How does a nanobody grip a surface that is partly greasy and partly charged? This site on the protein ApaG combines strands bearing hydrophobic and small polar side chains with an acidic helical patch, so a binder must cover nonpolar surface without stranding polar groups.

Target sequence: MDSFTTKTYSEITHAIRVSATPFFIDEESSHEQSQYLWAYQIRIENLSPHEVQLKRRHWEILDAYGHKQLIDGDGIIGQQPTIKPGDAIEYTSSAPLPTPSGVMQGYYVMVSNTGEELEVTIPAFSLDSPYQARIIN

Starting nanobody: EVQLVESGGGLVQTGDSLRLSCAASGSPYSFIYMAWFRQAPGKQRELVARVLSSGILNYADFAKVRFTISRDTAKQTVYLQMSSLRPEDTAVYYCAVRTLSGRYWGQGTQVTVSS

Computed backbone of the complex, before any changes:
């Protein structure tokens, strides 16, 4: 269990709510080797009256040295799920960093059952750990 | 809640190759990684290789050259291709899945490498 308070970040775009909850996994990390692992749980709620299908994802990951990694890919966890009106899906994925902190953000590309392509924002969220710099009084 | 079934272990000769397989039950949406660990008699269980849900691979130093981890996401199956096996690779090999609730283990499959 990490020593920091976890926080859920949320944003609504095109009546689709995306929530992200990051978790630092201390036992899978090594401060000595500068290897830090987070899980992040994503919840995607379809608040619209239309069925949508998740087609692609785009992630931007910024580490504490300012280095940016871009991830562009089809679907999530090898799938392109369809979300009916009023339904939600959840999935958990992971982010390894060489620094004890960072920031993630991005978007999904979804297609509605009307054929419309939608860019759905993933809220920016911090990746925090007990090893990151902090102010001590 | 996650069940893991390993296969492919056995007795082989130094220099042989062997492919381990592990099928996982449960929702792939909850898997943080799938991995192979090993434990020789009297030794601590150690990571061999893992594949993160993002697709990123991590290898132990001893495994980087001789072993390859791969994943079939549709079948929820992870593989370990082991080449140029040495007697030092003799161990019980365990499949593992990590979720937010913890790490789940298979029963293990014995790999024995004779001189």

Numbering runs sequentially along each chain, not by an antibody scheme. All structures and outcomes here are computed predictions for the interface, not measurements. Each variant makes replacements in the binder and is compared with the parent sequence, the best design so far.

Does S54P weaken or strengthen binding?

Result: It is predicted to strengthen binding. In CDR2, serine only grazes target S93 and S94, whereas proline packs against S94. Binder I32 also gains a backbone hydrogen bond to target S94. The rigid ring may steady the loop against this strand. S54P joins the parent sequence.

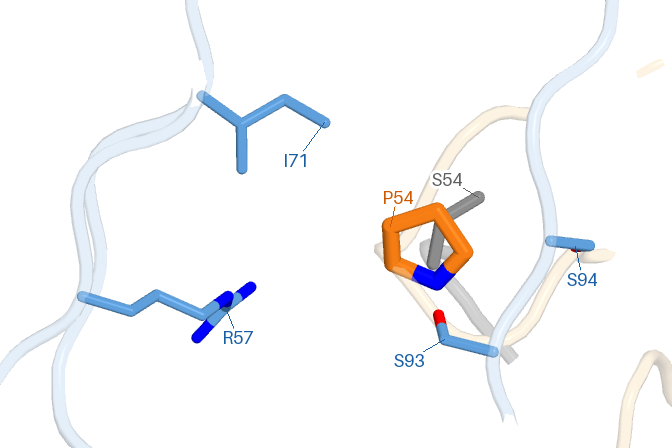
S54P near target S93 and S94, with the old side chain gray, the new one orange and target residues blue. The close-ups each come from a single predicted structure, whose polar contacts are dashed; only those that persist from model to model count as bonds in the text.

How would you characterise the effect of R98L+L100S?

Result: Highly unfavourable; predicted binding suffers badly. In the parent's CDR3, R98 forms salt bridges with target E27 and E28, and L100 rests on target F23 and T92. The variant removes both charge and hydrophobic bulk, and cannot be placed reliably, so its contacts are unknown.

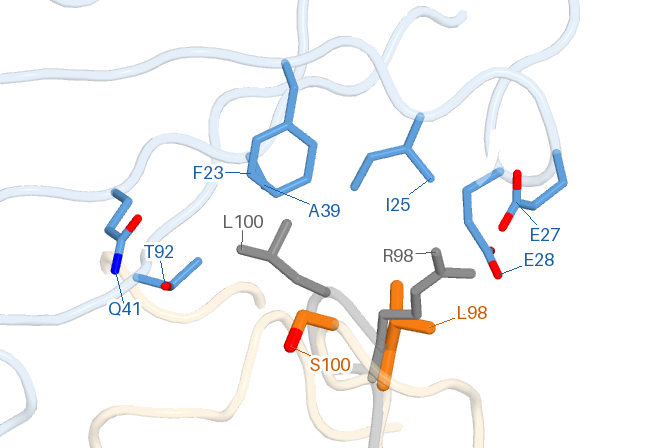
R98L+L100S near target F23, E27, E28 and T92.

Is P28V+I32V worth making?

Result: Probably, as a gain in binding is predicted. In CDR1, V28 touches target I77 as proline did. V32 keeps the backbone hydrogen bond to target S94 but gives up packing that isoleucine made around I25, A39 and T92. Binder R98 gains packing on target E28, so the loops may settle better. Neither replacement can be credited alone, and both carry forward.

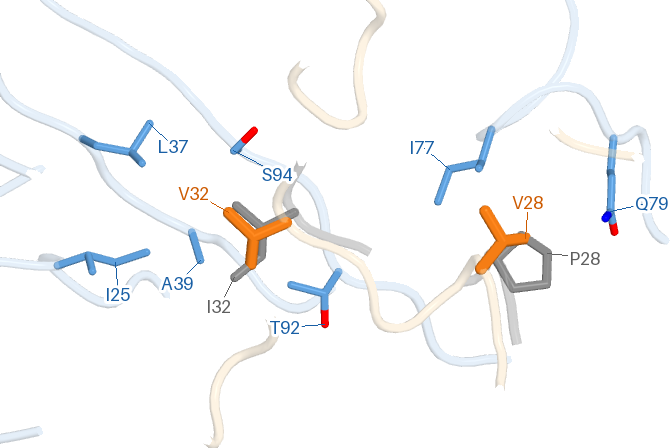
P28V+I32V near target I25, A39, I77, T92 and S94.

Does R98N+L100F weaken or strengthen binding?

Result: It weakens predicted binding greatly. Neutral asparagine cannot reproduce the salt bridges to target E27 and E28, and phenylalanine adds bulk where leucine met target F23 and T92. No dependable binding arrangement emerges, and either replacement could be responsible.

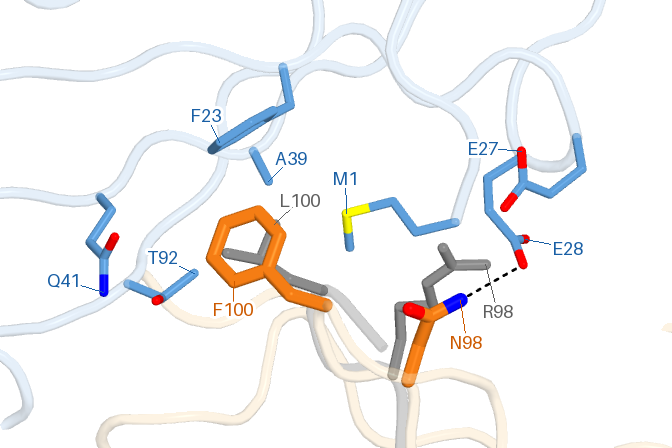
R98N+L100F near target F23, E27, E28 and T92.

What effect does P54L+L100Y have?

Result: A very unfavourable one, with modelled binding falling steeply. Position 54 leaves target S94 for R57 and I71, while Y100 keeps target F23 but trades T92 for Q41. Binder V28 and R98 lose their packing on target I77 and E27, respectively, suggesting that the larger side chains shift the binder.

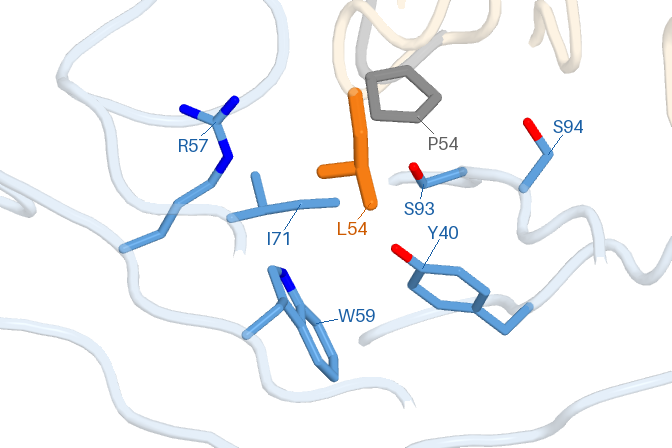
P54L near target R57, I71, S93 and S94.

Is R50K+R103K worth making?

Result: Not for binding, where little change is expected. Like the arginines, both lysines form salt bridges with target E28, so either positive side chain appears to serve. The parent sequence stays.

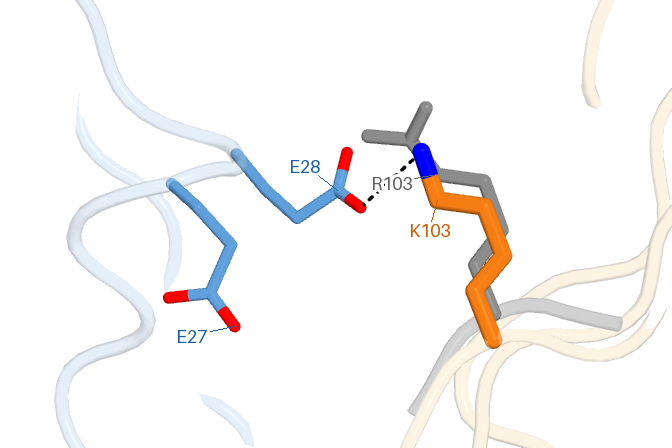
R103K near target E27 and E28.

Does P54T weaken or strengthen binding?

Result: It is predicted to weaken binding. Proline's packing on target S94 gives way to glancing contact with Y40, R57, S93 and S94. Like the original serine, threonine probably lacks the ring's snug fit and backbone restraint.

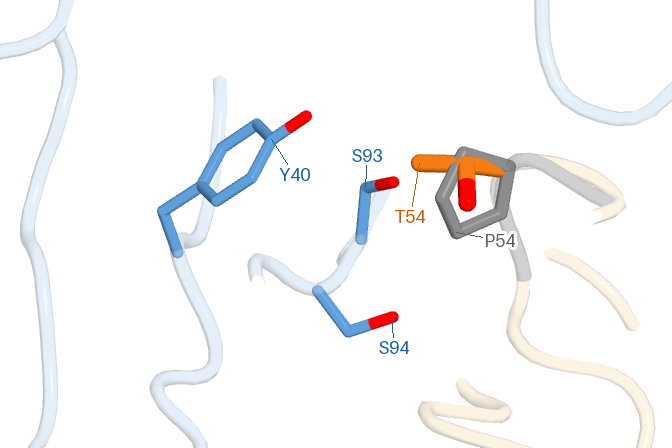
P54T near target Y40, S93 and S94.

How would you characterise the effect of R98F?

Result: Strongly unfavourable; computed binding drops sharply. Phenylalanine lies against target I25 and E28 but cannot form salt bridges with E27 and E28. This lone replacement suggests that packing cannot substitute for charge here, which also fits the leucine and asparagine variants.

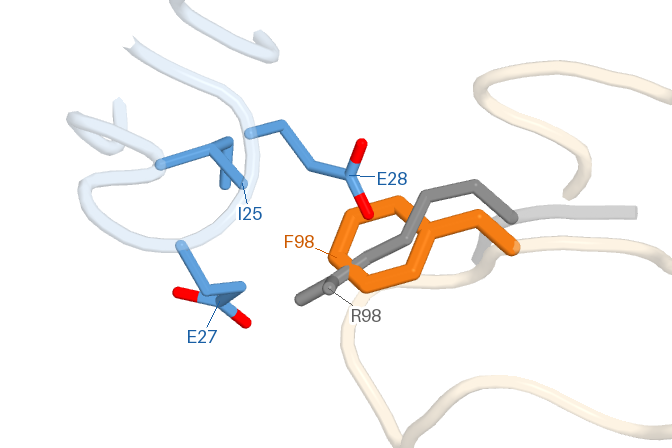
R98F near target I25, E27 and E28.

Is V28L+L52N worth making?

Result: Not for affinity, which is predicted to stay level. L28 still touches target I77. In CDR2, N52 exchanges leucine's packing on target L37 and P96 for a hydrogen bond to the backbone of target S94. Binder S30 gains a backbone hydrogen bond to target T92, while binder V32 loses its own to S94 and R50 loses its salt bridge. Gains and losses may cancel, and the parent sequence stands.

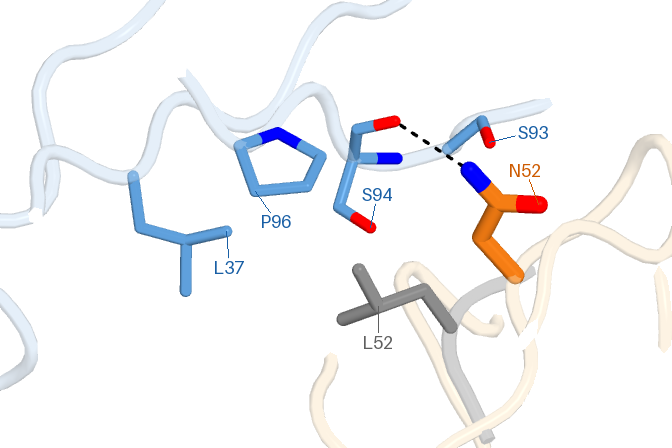
L52N near target L37, S94 and P96.

Does Y29W+S53A weaken or strengthen binding?

Result: It strengthens binding in the prediction. In CDR1, tryptophan gives up tyrosine's contact with target I77 and hydrogen bond to Q79, but reaches I76 and P81. It still packs on target Q79 and Y91 and pairs backbone to backbone with T92. A53 sheds serine's hydroxyl bonds while keeping its packing on target S93 and a backbone hydrogen bond to S94. Broader nonpolar contact may outweigh the lost bonds, though the replacements are not tested separately. Both enter the parent sequence.

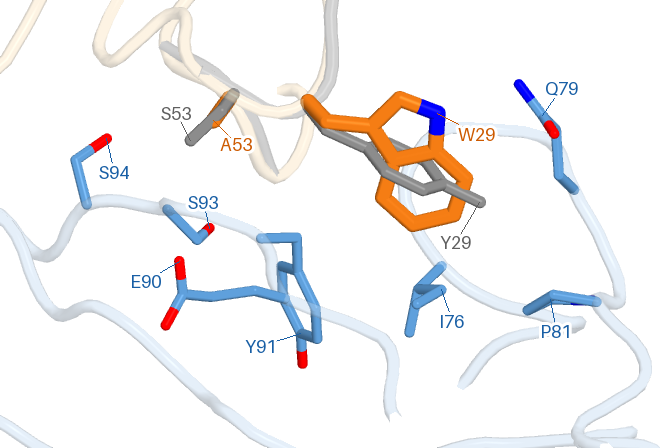
Y29W+S53A near target I76, Q79, P81, Y91, S93 and S94.

What effect does P54F+I56Q have?

Result: A severely unfavourable one for predicted binding. F54 leaves target S94 for R57, I76, I77, Y91 and S93, while Q56 loses isoleucine's hold on target P96. Binder L52 parts from target L37, and binder A53 loses its backbone bond to S94. Despite the new contacts, CDR2 seems displaced, perhaps by both replacements.

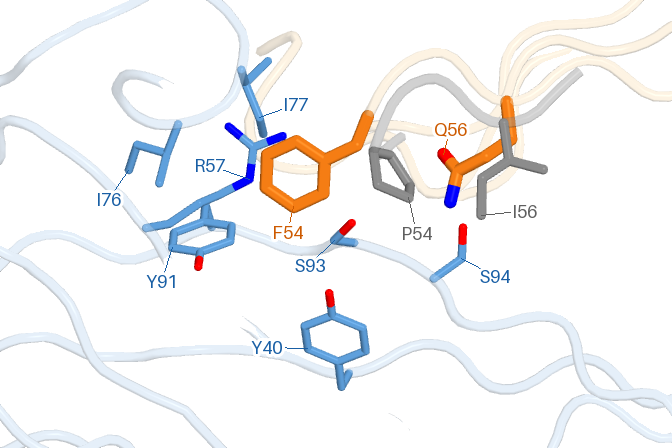
P54F+I56Q near target R57, I76, Y91, S93 and S94.

Is Y33F+L100I worth making?

Result: Not for binding; no real change is expected. In CDR1, F33 loses the hydrogen bond to target E28 but still packs there and adds L37. I100 meets target F23 and T92 as leucine does. Binder R50 loses its salt bridge, apparently at little net cost. Neither replacement is kept.

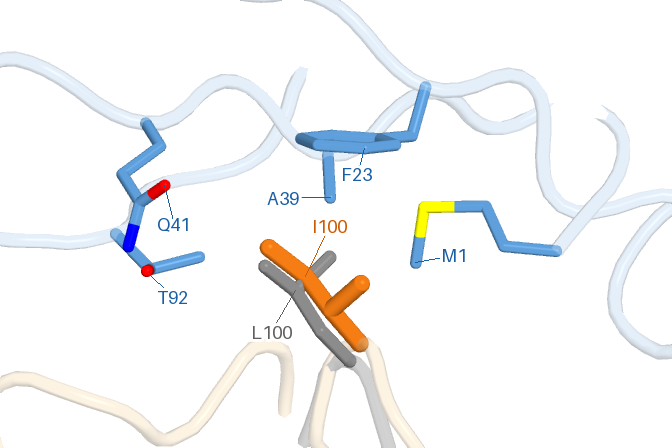
L100I near target F23 and T92.

Does S30R weaken or strengthen binding?

Result: Neither; predicted binding holds steady. Serine and arginine both merely brush target T92, so the added charge in CDR1 seems to find no partner. The parent sequence remains.

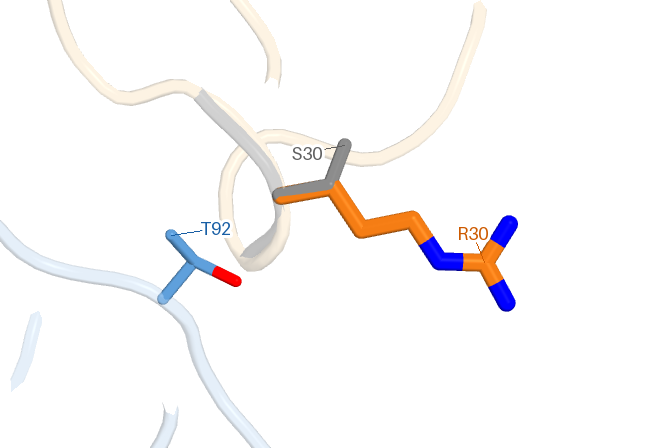
S30R near target T92.

How would you characterise the effect of Y33F alone?

Result: Neutral; modelled binding is essentially unaltered. Target E28 again loses its hydrogen bond from this position and its salt bridge with binder R50. New packing on target L37 may compensate. Tyrosine stays.

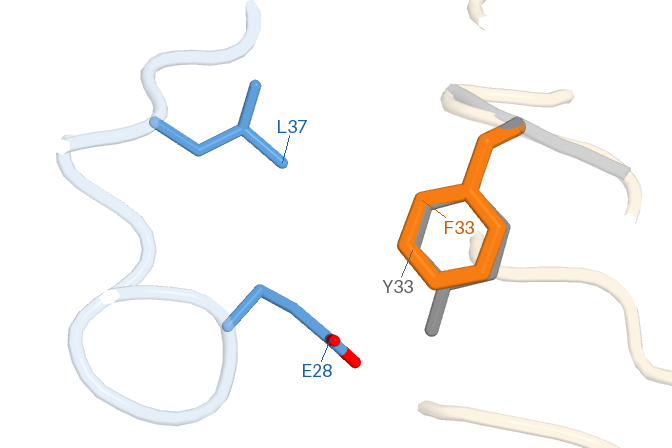
Y33F near target E28 and L37.

Is V28I+L100I worth making?

Result: Not for binding, which is predicted to be much the same. I28 keeps target I77, and I100 adds target A39 to F23 and T92. These similar aliphatic side chains appear interchangeable, and the parent sequence is retained.

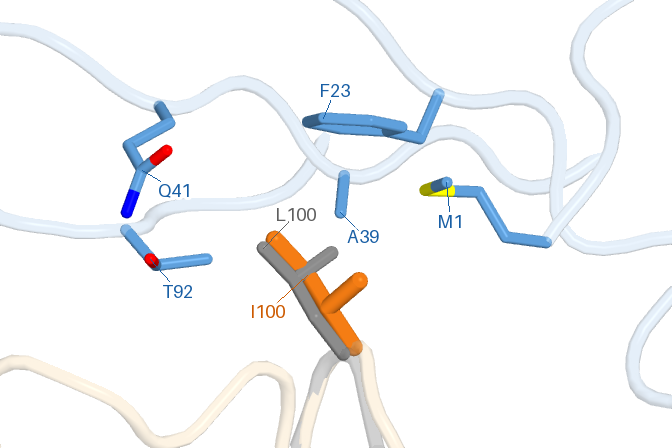
L100I near target F23, A39 and T92.

The best design overall carries P28V+Y29W+I32V+S53A+S54P. It is predicted to bind far better than the start, with a confidently modelled interface.

Final nanobody: EVQLVESGGGLVQTGDSLRLSCAASGSVWSFVYMAWFRQAPGKQRELVARVLAPGILNYADFAKVRFTISRDTAKQTVYLQMSSLRPEDTAVYYCAVRTLSGRYWGQGTQVTVSS

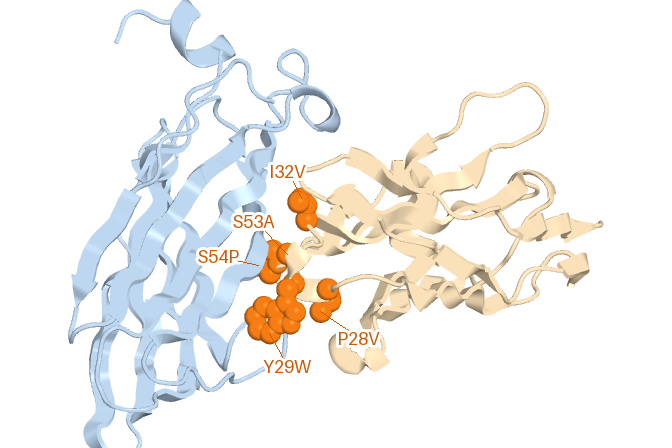
The final complex, with the target pale blue, the binder pale orange and side chains that differ from the start as orange spheres.

What does this target want? The predictions favour arginine at binder position 98, facing target E27 and E28, supported by arginine or lysine at 50 and 103 and tyrosine or phenylalanine at 33. They favour proline at binder 54 against target S94, and tryptophan at 29 against target I76, Q79, P81 and Y91, together with alanine at 53. Backbone hydrogen bonds tie binder 29, 32 and 53 to the target's T92–S94 strand. Aliphatic side chains suit binder 28 and 32, as well as 52 and 56 by target P96 and 100 by target F23, although asparagine is tolerated at 52 alongside V28L.

The predictions argue against removing the charge at 98 or giving up proline at 54. Serine or aromatics at 100, bulky residues at 54 and glutamine at 56 also warrant caution, though each appears only alongside another replacement.